Engineer: An arginine on a target loop stands out at this site, beside a largely hydrophobic patch of helices. The target is a pentatricopeptide repeat-containing protein from Fagus sylvatica, possibly a single domain of it.

Target sequence: MIDSGCYPDLFVCDVYVKTSLLCLYANCGYLGHAHKVFDEIPEKNVVSWTAIISGYIGVGQYREAIDMFRMLVEMGLRPDGFTIVRVLFACTQLGD

Starting 64-residue minibinder: MDIIELAIETASEVFKNSGDKEIKKDALFIVEVFIILAYEDGDEEEKERIYEIVRREAELGLRN

The two are predicted to dock like this:
């Protein structure tokens, strides 16, 4: 049994582990695994959204990246300028 | 070149090169989000600068 008295932030630790796995899978191009991990994060933040968006761009799945970007904005999160430029790059690739 | 100008120039590339109306709408949405966020963070002078950049890009589009 995990010692619950010495590990009061089990939920927070689990989120950090999942976010790290998401970044790892996304950077390696394993987007099916990355997306499953992303879906399991109960309270997604800008870091998790940026990781999955960057992952889709990295493997050339540009429409998916644009769709994820729209959801990030609809959630009220603030994308950074580098994410914005990368998603605009995705638009240039789709228009080719 | 600052990142706002880069974003606007990248979106202009989509408008010049794409015949796909939906991709153009996507690019416009993305730039609009960025401009709004930059505007909210800026002081009065930066707000005016951002509006001037946007107006300049619209005028260049009209020259085509």
């Amino acid at each position: 049994m995990i010692d619950s008295g010495c590990y009061p932030d089990l939920f927070v630790c689990d989120v950090y582990v999942k976010t790290s796995l998401l970044c790892l899978y996304a950077n390696c191009g394993y987007l099916g695994h990355a997306h499953k991990v992303f879906d399991e994060i109960p309270e997604k933040n800008v870091v998790s959204w940026t990781a999955i968006i960057s992952g889709y761009i990295g493997v050339g799945q540009y429409r998916e990246a644009i769709d994820m970007f729209r959801m990030l904005v609809e959630m009220g999160l603030r994308p950074d300028g580098f994410t914005i430029v990368r998603v605009l790059f995705a638009c240039t690739q789709l228009g080719d | 070149m600052d990142i706002i100008e880069l974003a606007i120039e990248t979106a202009s590339e989509v408008f010049k090169n794409s015949g796909d109306k939906e991709i153009k709408k996507d690019a416009l949405f993305i730039v609009e989000v960025f401009i709004i966020l930059a505007y909210e963070d800026g002081d009065e002078e930066e707000k005016e600068r951002i509006y001037e950049i946007v107006r300049r890009e619209a005028e260049l589009g009209l020259r085509n």

How do they meet?

Analyst: The binder's first two helices cover the patch, and its Glu40 and Asp41 pair with that arginine, Arg78. Every structure and effect on binding here is computed from a model of the interface, not measured. Swaps are always in the binder, while the residues we name from Arg63 upward are the target's. Each variant is built on and compared with the reference, the best design so far.

Engineer: What about isoleucine in place of Asp26 and valine in place of Leu37? The aspartate touches Ile66 and forms a salt bridge with Arg70, and the leucine lies against Arg78 and Pro79.

Analyst: Predicted affinity falls sharply, and no reliable binding geometry emerges. Losing a charge pair and shortening the side chain at the loop could both contribute.

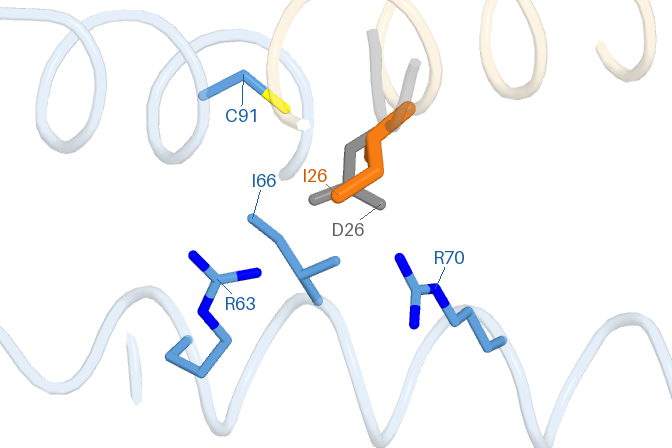
Isoleucine in place of Asp26 near target Arg63, Ile66, Arg70 and Cys91, with the old side chain gray, the new one orange and target residues blue. In every panel, a dashed line is a polar contact in that particular model; only those that persist from model to model count as bonds in the text.

Engineer: And isoleucine in place of Ala27, which touches Cys91, with glutamate in place of Asp41, a partner of Arg78?

Analyst: The modelled interaction gets much weaker, leaving the binder's placement uncertain. Glutamate keeps the charge, so crowding at Cys91 is a plausible cause, though neither swap is isolated.

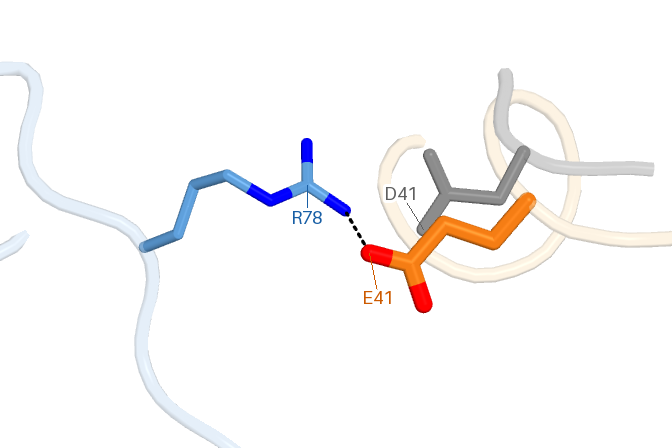
Glutamate in place of Asp41 beside target Arg78.

Engineer: Take lysine in place of Gly19, a loop residue without a stable target contact, and alanine in place of Phe34, which covers Gly81 and Ile84.

Analyst: This variant comes out ahead in the prediction and becomes the reference. Ala34 still touches Ile84, and Lys19 finds no lasting partner. Binder Ser18 gains Gly95, while Ile30 loses Ile84 and Val31 loses Leu88. Removing the bulky ring may let the helix settle differently, but the loop swap could also matter.

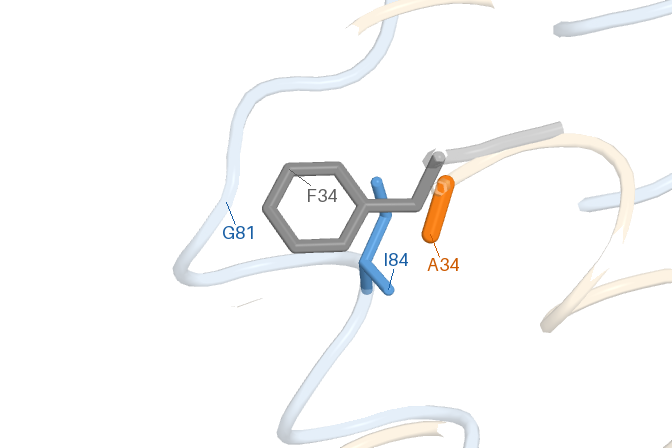
Alanine in place of Phe34 near target Gly81 and Ile84.

Engineer: How about isoleucine in place of Val14, which touches Cys91 and Thr92, plus arginine in place of Leu37, next to Arg78 and Pro79?

Analyst: Predicted binding is weaker. Ile14 loses Thr92. Arg37 reaches Asp80 and hydrogen-bonds to the Pro79 backbone, but brings positive charge close to Arg78, which may outweigh those gains.

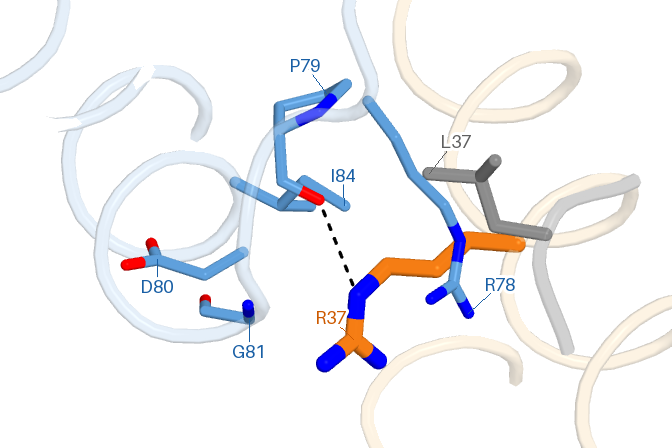
Arginine in place of Leu37 near target Arg78, Pro79 and Asp80.

Engineer: Suppose we have arginine in place of Glu13, which grazes Thr92, and arginine in place of Glu40, which pairs with Arg78.

Analyst: The predicted effect is negative. Arg13 remains marginal, while Arg40 lies against Arg78. Turning a salt bridge into a meeting of like charges is the likely cost.

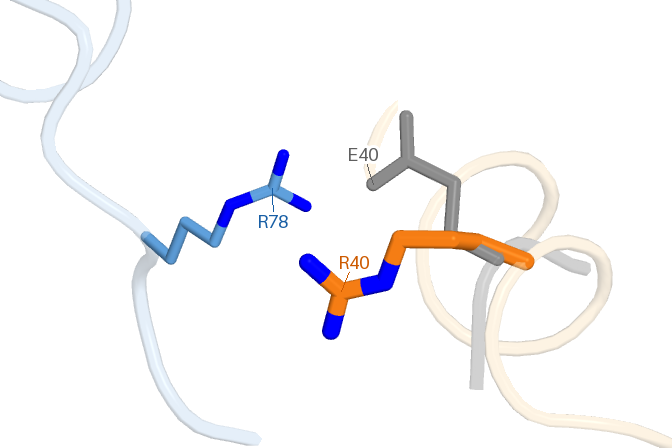
Arginine in place of Glu40 beside target Arg78.

Engineer: Phe29 rests on Phe69, Arg70 and Val73, and Asp41 pairs with Arg78. What happens with methionine in place of Phe29 and glutamate in place of Asp41?

Analyst: Predicted affinity falls. Glu41 preserves the salt bridge, but Met29 loses Val73, and binder Ile23 loses Gly95. A flexible chain probably covers this surface less well than the flat ring.

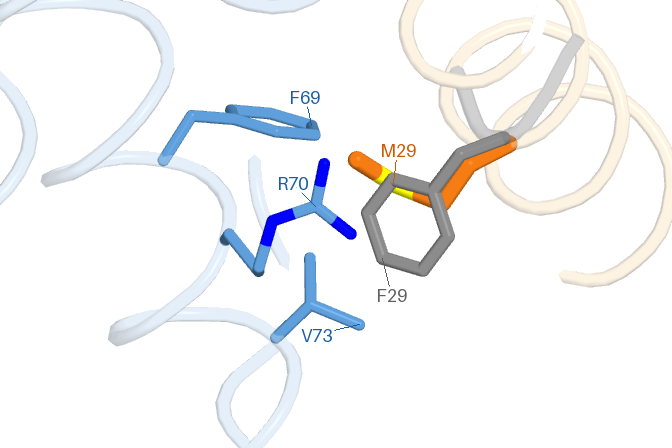
Methionine in place of Phe29 near target Phe69, Arg70 and Val73.

Engineer: What of glutamate in place of Ala7 and serine in place of Thr10? The alanine brushes Leu88, and the threonine sits against it.

Analyst: The variant comes out far behind in the prediction, with no dependable bound arrangement. Hydrophobic Leu88 is probably a poor neighbor for a carboxylate, and serine gives up a methyl group that could cover it.

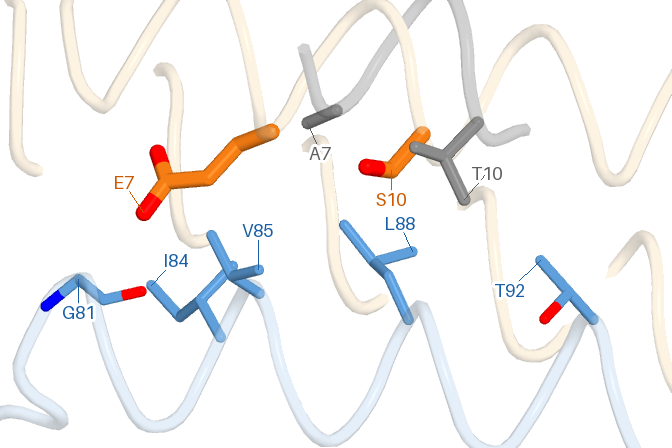
Glutamate in place of Ala7 and serine in place of Thr10 near target Ile84, Val85, Leu88 and Thr92.

Engineer: Consider valine in place of Ile3, tryptophan in place of Phe29 and alanine in place of Glu40. Ile3 touches Gly81, Phe29 spans Phe69, Arg70 and Val73, and Glu40 pairs with Arg78.

Analyst: Predicted binding is far weaker, and the new contacts are too uncertain to read. Alanine cannot form the salt bridge, and tryptophan may be too large, but the effects cannot be separated.

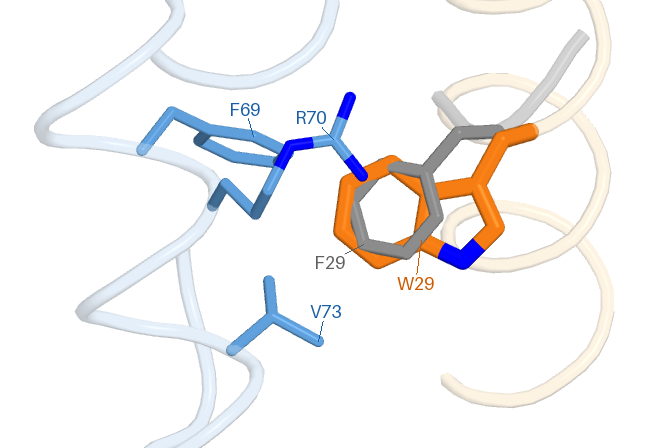
Tryptophan in place of Phe29 near target Phe69, Arg70 and Val73.

Engineer: And lysine in place of Glu9, alanine in place of Ser18 and glutamine in place of Leu37? Glu9 has no regular target partner, and Ser18 touches Gly95. Leu37 contacts Arg78 and Pro79, with a backbone hydrogen bond to the arginine.

Analyst: Predicted affinity rises, and all three swaps join the reference. Gln37 lies along Arg78 and hydrogen-bonds to the Pro79 backbone, while binder Ile30 regains Ile84. Lys9 stays unengaged, and Ala18 only skims Gly95. A neutral amide plausibly satisfies the loop backbone without repelling Arg78, though it cannot take sole credit.

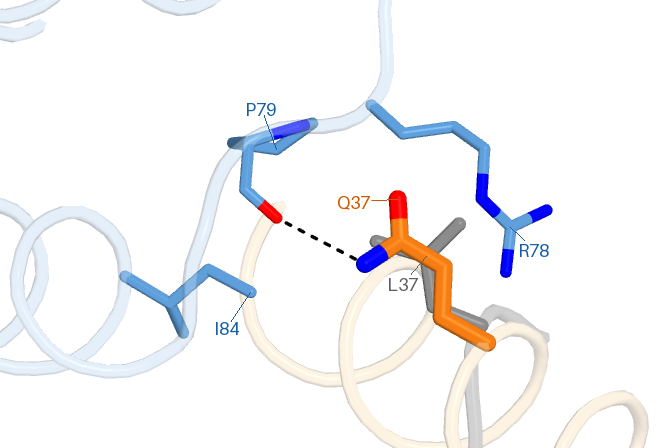
Glutamine in place of Leu37 near target Arg78, Pro79 and Ile84.

Engineer: What about valine in place of Ala7, which grazes Ile84, Val85 and Leu88, with proline in place of Gln37, the Pro79 partner?

Analyst: The modelled interaction gets weaker. Val7 settles against Ile84 and Leu88, but Pro37 loses the bond to Pro79, and binder Ala27 loses Cys91. Proline, lacking a backbone amide hydrogen, may also disturb the helix.

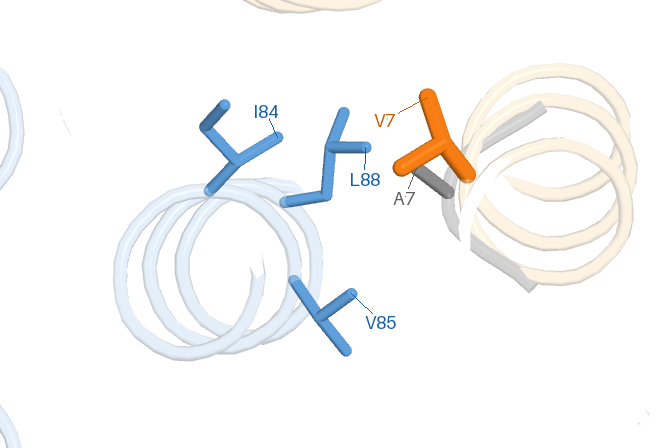
Valine in place of Ala7 near target Ile84, Val85 and Leu88.

Engineer: Asp26 now pairs with Arg63 and Arg70 and touches Ile66, while Ala27 meets Cys91. How do tyrosine in place of Asp26 and valine in place of Ala27 fare?

Analyst: The predicted effect is strongly negative, with no trustworthy placement of the binder. The likely problems are lost charge pairing and extra bulk near Cys91.

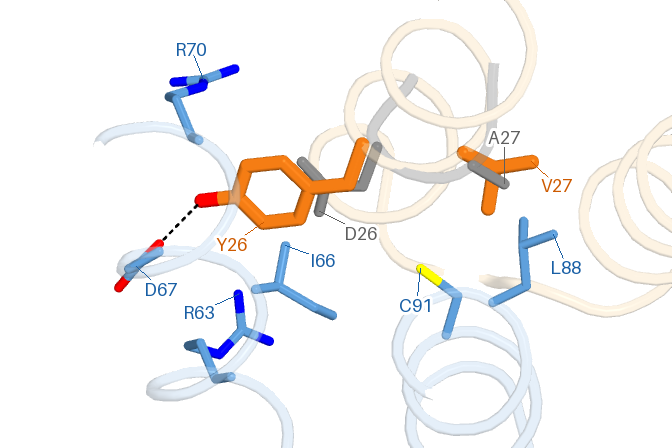
Tyrosine in place of Asp26 and valine in place of Ala27 near target Arg63, Ile66, Arg70 and Cys91.

Engineer: Then alanine in place of Asp26, between those same arginines, and tyrosine in place of Gln37, at Arg78 and Pro79?

Analyst: That comes out behind in the prediction. Ala26 only brushes Ile66, Arg70 and Cys91, and Tyr37 touches Arg78 without bonding to Pro79. Both give up polar interactions, which probably explains the decline.

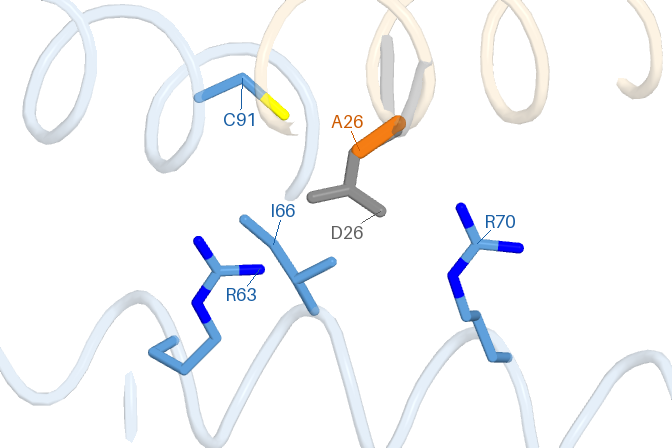
Alanine in place of Asp26 near target Arg63, Ile66, Arg70 and Cys91.

Engineer: Take leucine in place of Ile3, now touching Gly81 and Phe82, and arginine in place of Lys16, which has no persistent target contact.

Analyst: Predicted binding is stronger, so this becomes the reference. Leu3 touches the same residues, and Arg16 gains no stable partner. The contacts do not explain the gain.

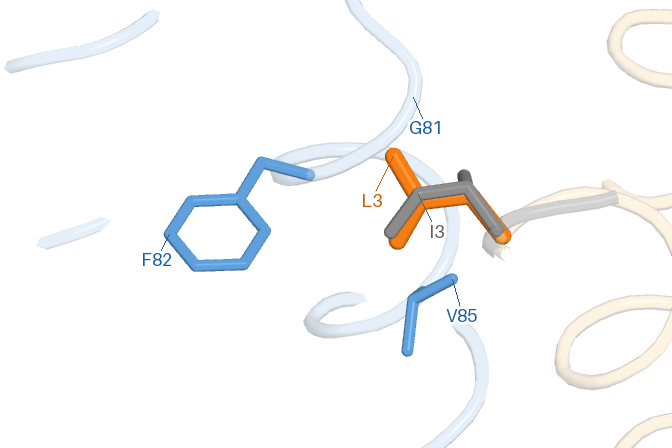
Leucine in place of Ile3 near target Gly81, Phe82 and Val85.

Engineer: How about tyrosine in place of Leu6, proline in place of Val14 and valine in place of Ala34? Leu6 meets Val85, Val14 meets Cys91 and Thr92, and Ala34 meets Ile84.

Analyst: Predicted affinity falls steeply, and the complex has no reliable geometry. Proline may disrupt the first helix, and the larger side chains could crowd the interface.

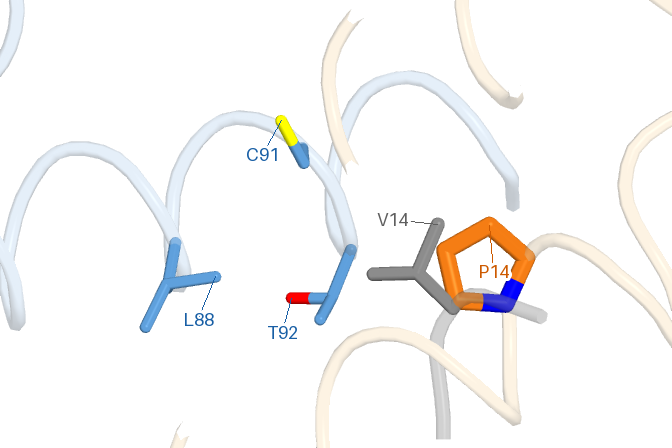
Proline in place of Val14 near target Leu88, Cys91 and Thr92.

Engineer: And methionine in place of Thr10, against Leu88, with asparagine in place of Val14, against Cys91 and Thr92?

Analyst: The modelled interaction gets far weaker, and where the binder sits is unclear. This stretch may prefer compact side chains offering nonpolar surface, whereas methionine is long and asparagine polar.

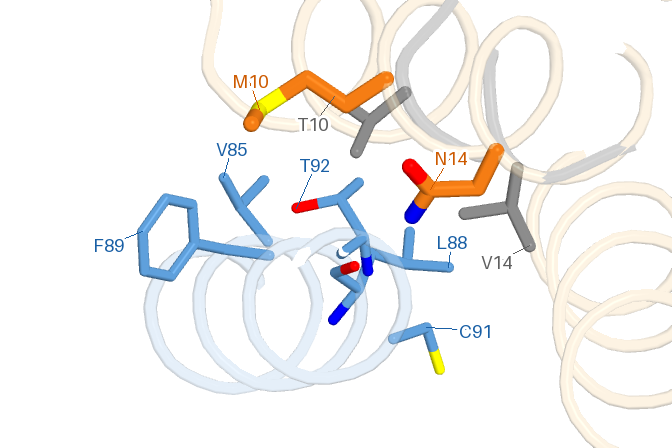
Methionine in place of Thr10 and asparagine in place of Val14, overlaid on the earlier design's pose, near target Leu88, Cys91 and Thr92.

Engineer: What follows from leucine in place of Ala11, which skims Leu88, and tyrosine in place of Asp41, paired with Arg78?

Analyst: Predicted binding is much weaker. Leu11 makes no lasting target contact. Tyr41 lies against Arg78 and hydrogen-bonds to it, but that may be a poor substitute for a negative charge. Leucine could also strain the binder's own packing.

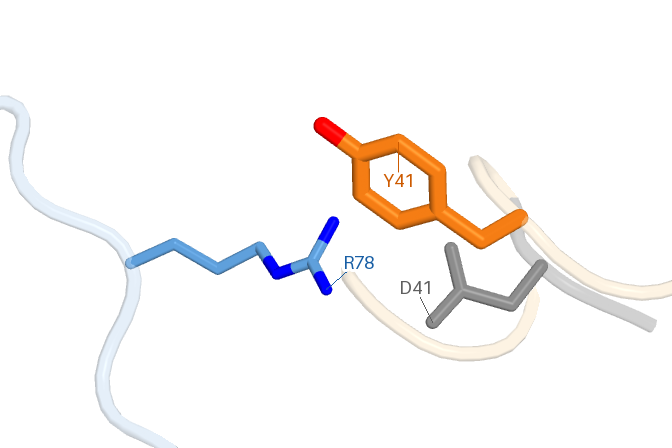
Tyrosine in place of Asp41 beside target Arg78.

Engineer: Consider isoleucine in place of Val33, which touches Val73 and Pro79, and alanine in place of Lys47, on the third helix without a stable target contact.

Analyst: Predicted affinity is essentially unchanged, and the reference stays. Ile33 adds Phe69, binder Ala11 settles against Leu88, and Ala47 remains unengaged. There seems to be room for the extra carbon, with no evident benefit.

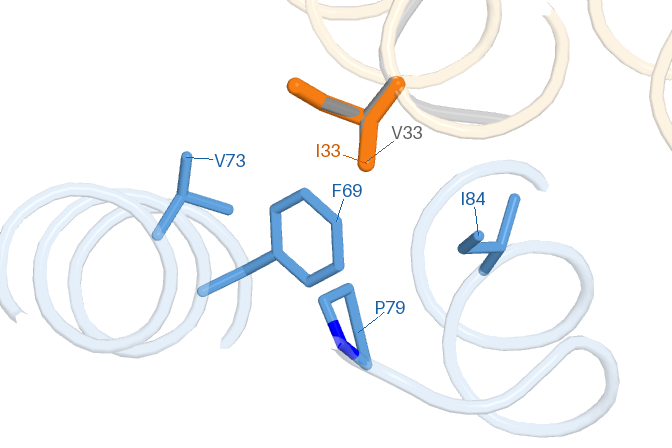
Isoleucine in place of Val33 near target Phe69, Val73, Pro79 and Ile84.

Engineer: What about valine in place of Ala34, on Ile84, with leucine in place of Gln37, which hydrogen-bonds to Arg78 and Pro79?

Analyst: It comes out far behind in the prediction. Val34 keeps Ile84, and Leu37 touches the loop without those hydrogen bonds. First-helix contacts shift too, with Leu3 losing Gly81, Leu6 losing Val85 and Val14 losing Thr92. Earlier references accommodate Leu37, so added bulk at position 34 may compound the loss of the bonds.

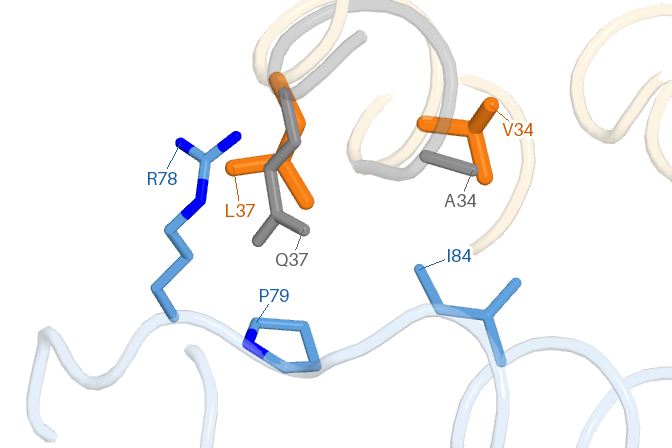
Leucine in place of Gln37 and valine in place of Ala34 near target Arg78, Pro79 and Ile84.

Engineer: Which design is best overall?

Analyst: The one carrying Leu3, Lys9, Arg16, Ala18, Lys19, Ala34 and Gln37. Its predicted binding is far stronger than the starting design's, and its interface is modelled with confidence.

Its sequence: MDLIELAIKTASEVFRNAKDKEIKKDALFIVEVAIIQAYEDGDEEEKERIYEIVRREAELGLRN

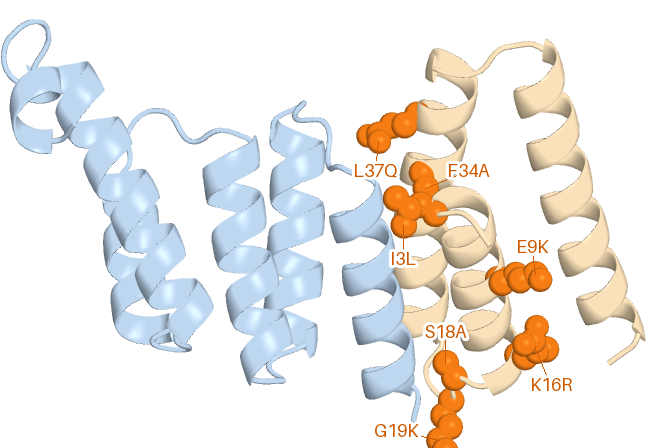
The whole final complex, with the target pale blue, the binder pale orange and side chains that differ from the start as orange spheres.

Engineer: So what does this target want from a binder?

Analyst: The predictions favor a hydrophobic center flanked by acidic residues. On the binder's first helix, Leu3 and Leu6 cover Gly81, Phe82 and Val85, while compact Thr10 and Val14 meet Leu88, Cys91 and Thr92. On the second, Phe29 supplies a flat ring and position 33 takes valine or isoleucine. Ile23 and Ile30 add nonpolar contact, though no variant tests them. Alanine appears to suit positions 27 and 34.

At the edges, they favor Asp26 facing Arg63 and Arg70, Glu40 and Asp41 facing Arg78, and a neutral hydrogen-bond donor, Gln37, at the Pro79 backbone. They argue against removing those acids, adding positive charge beside Arg78 or negative charge beside Leu88, enlarging positions 27 and 34, and putting proline in the contact helices. Because the swaps come in groups, each preference remains an inference.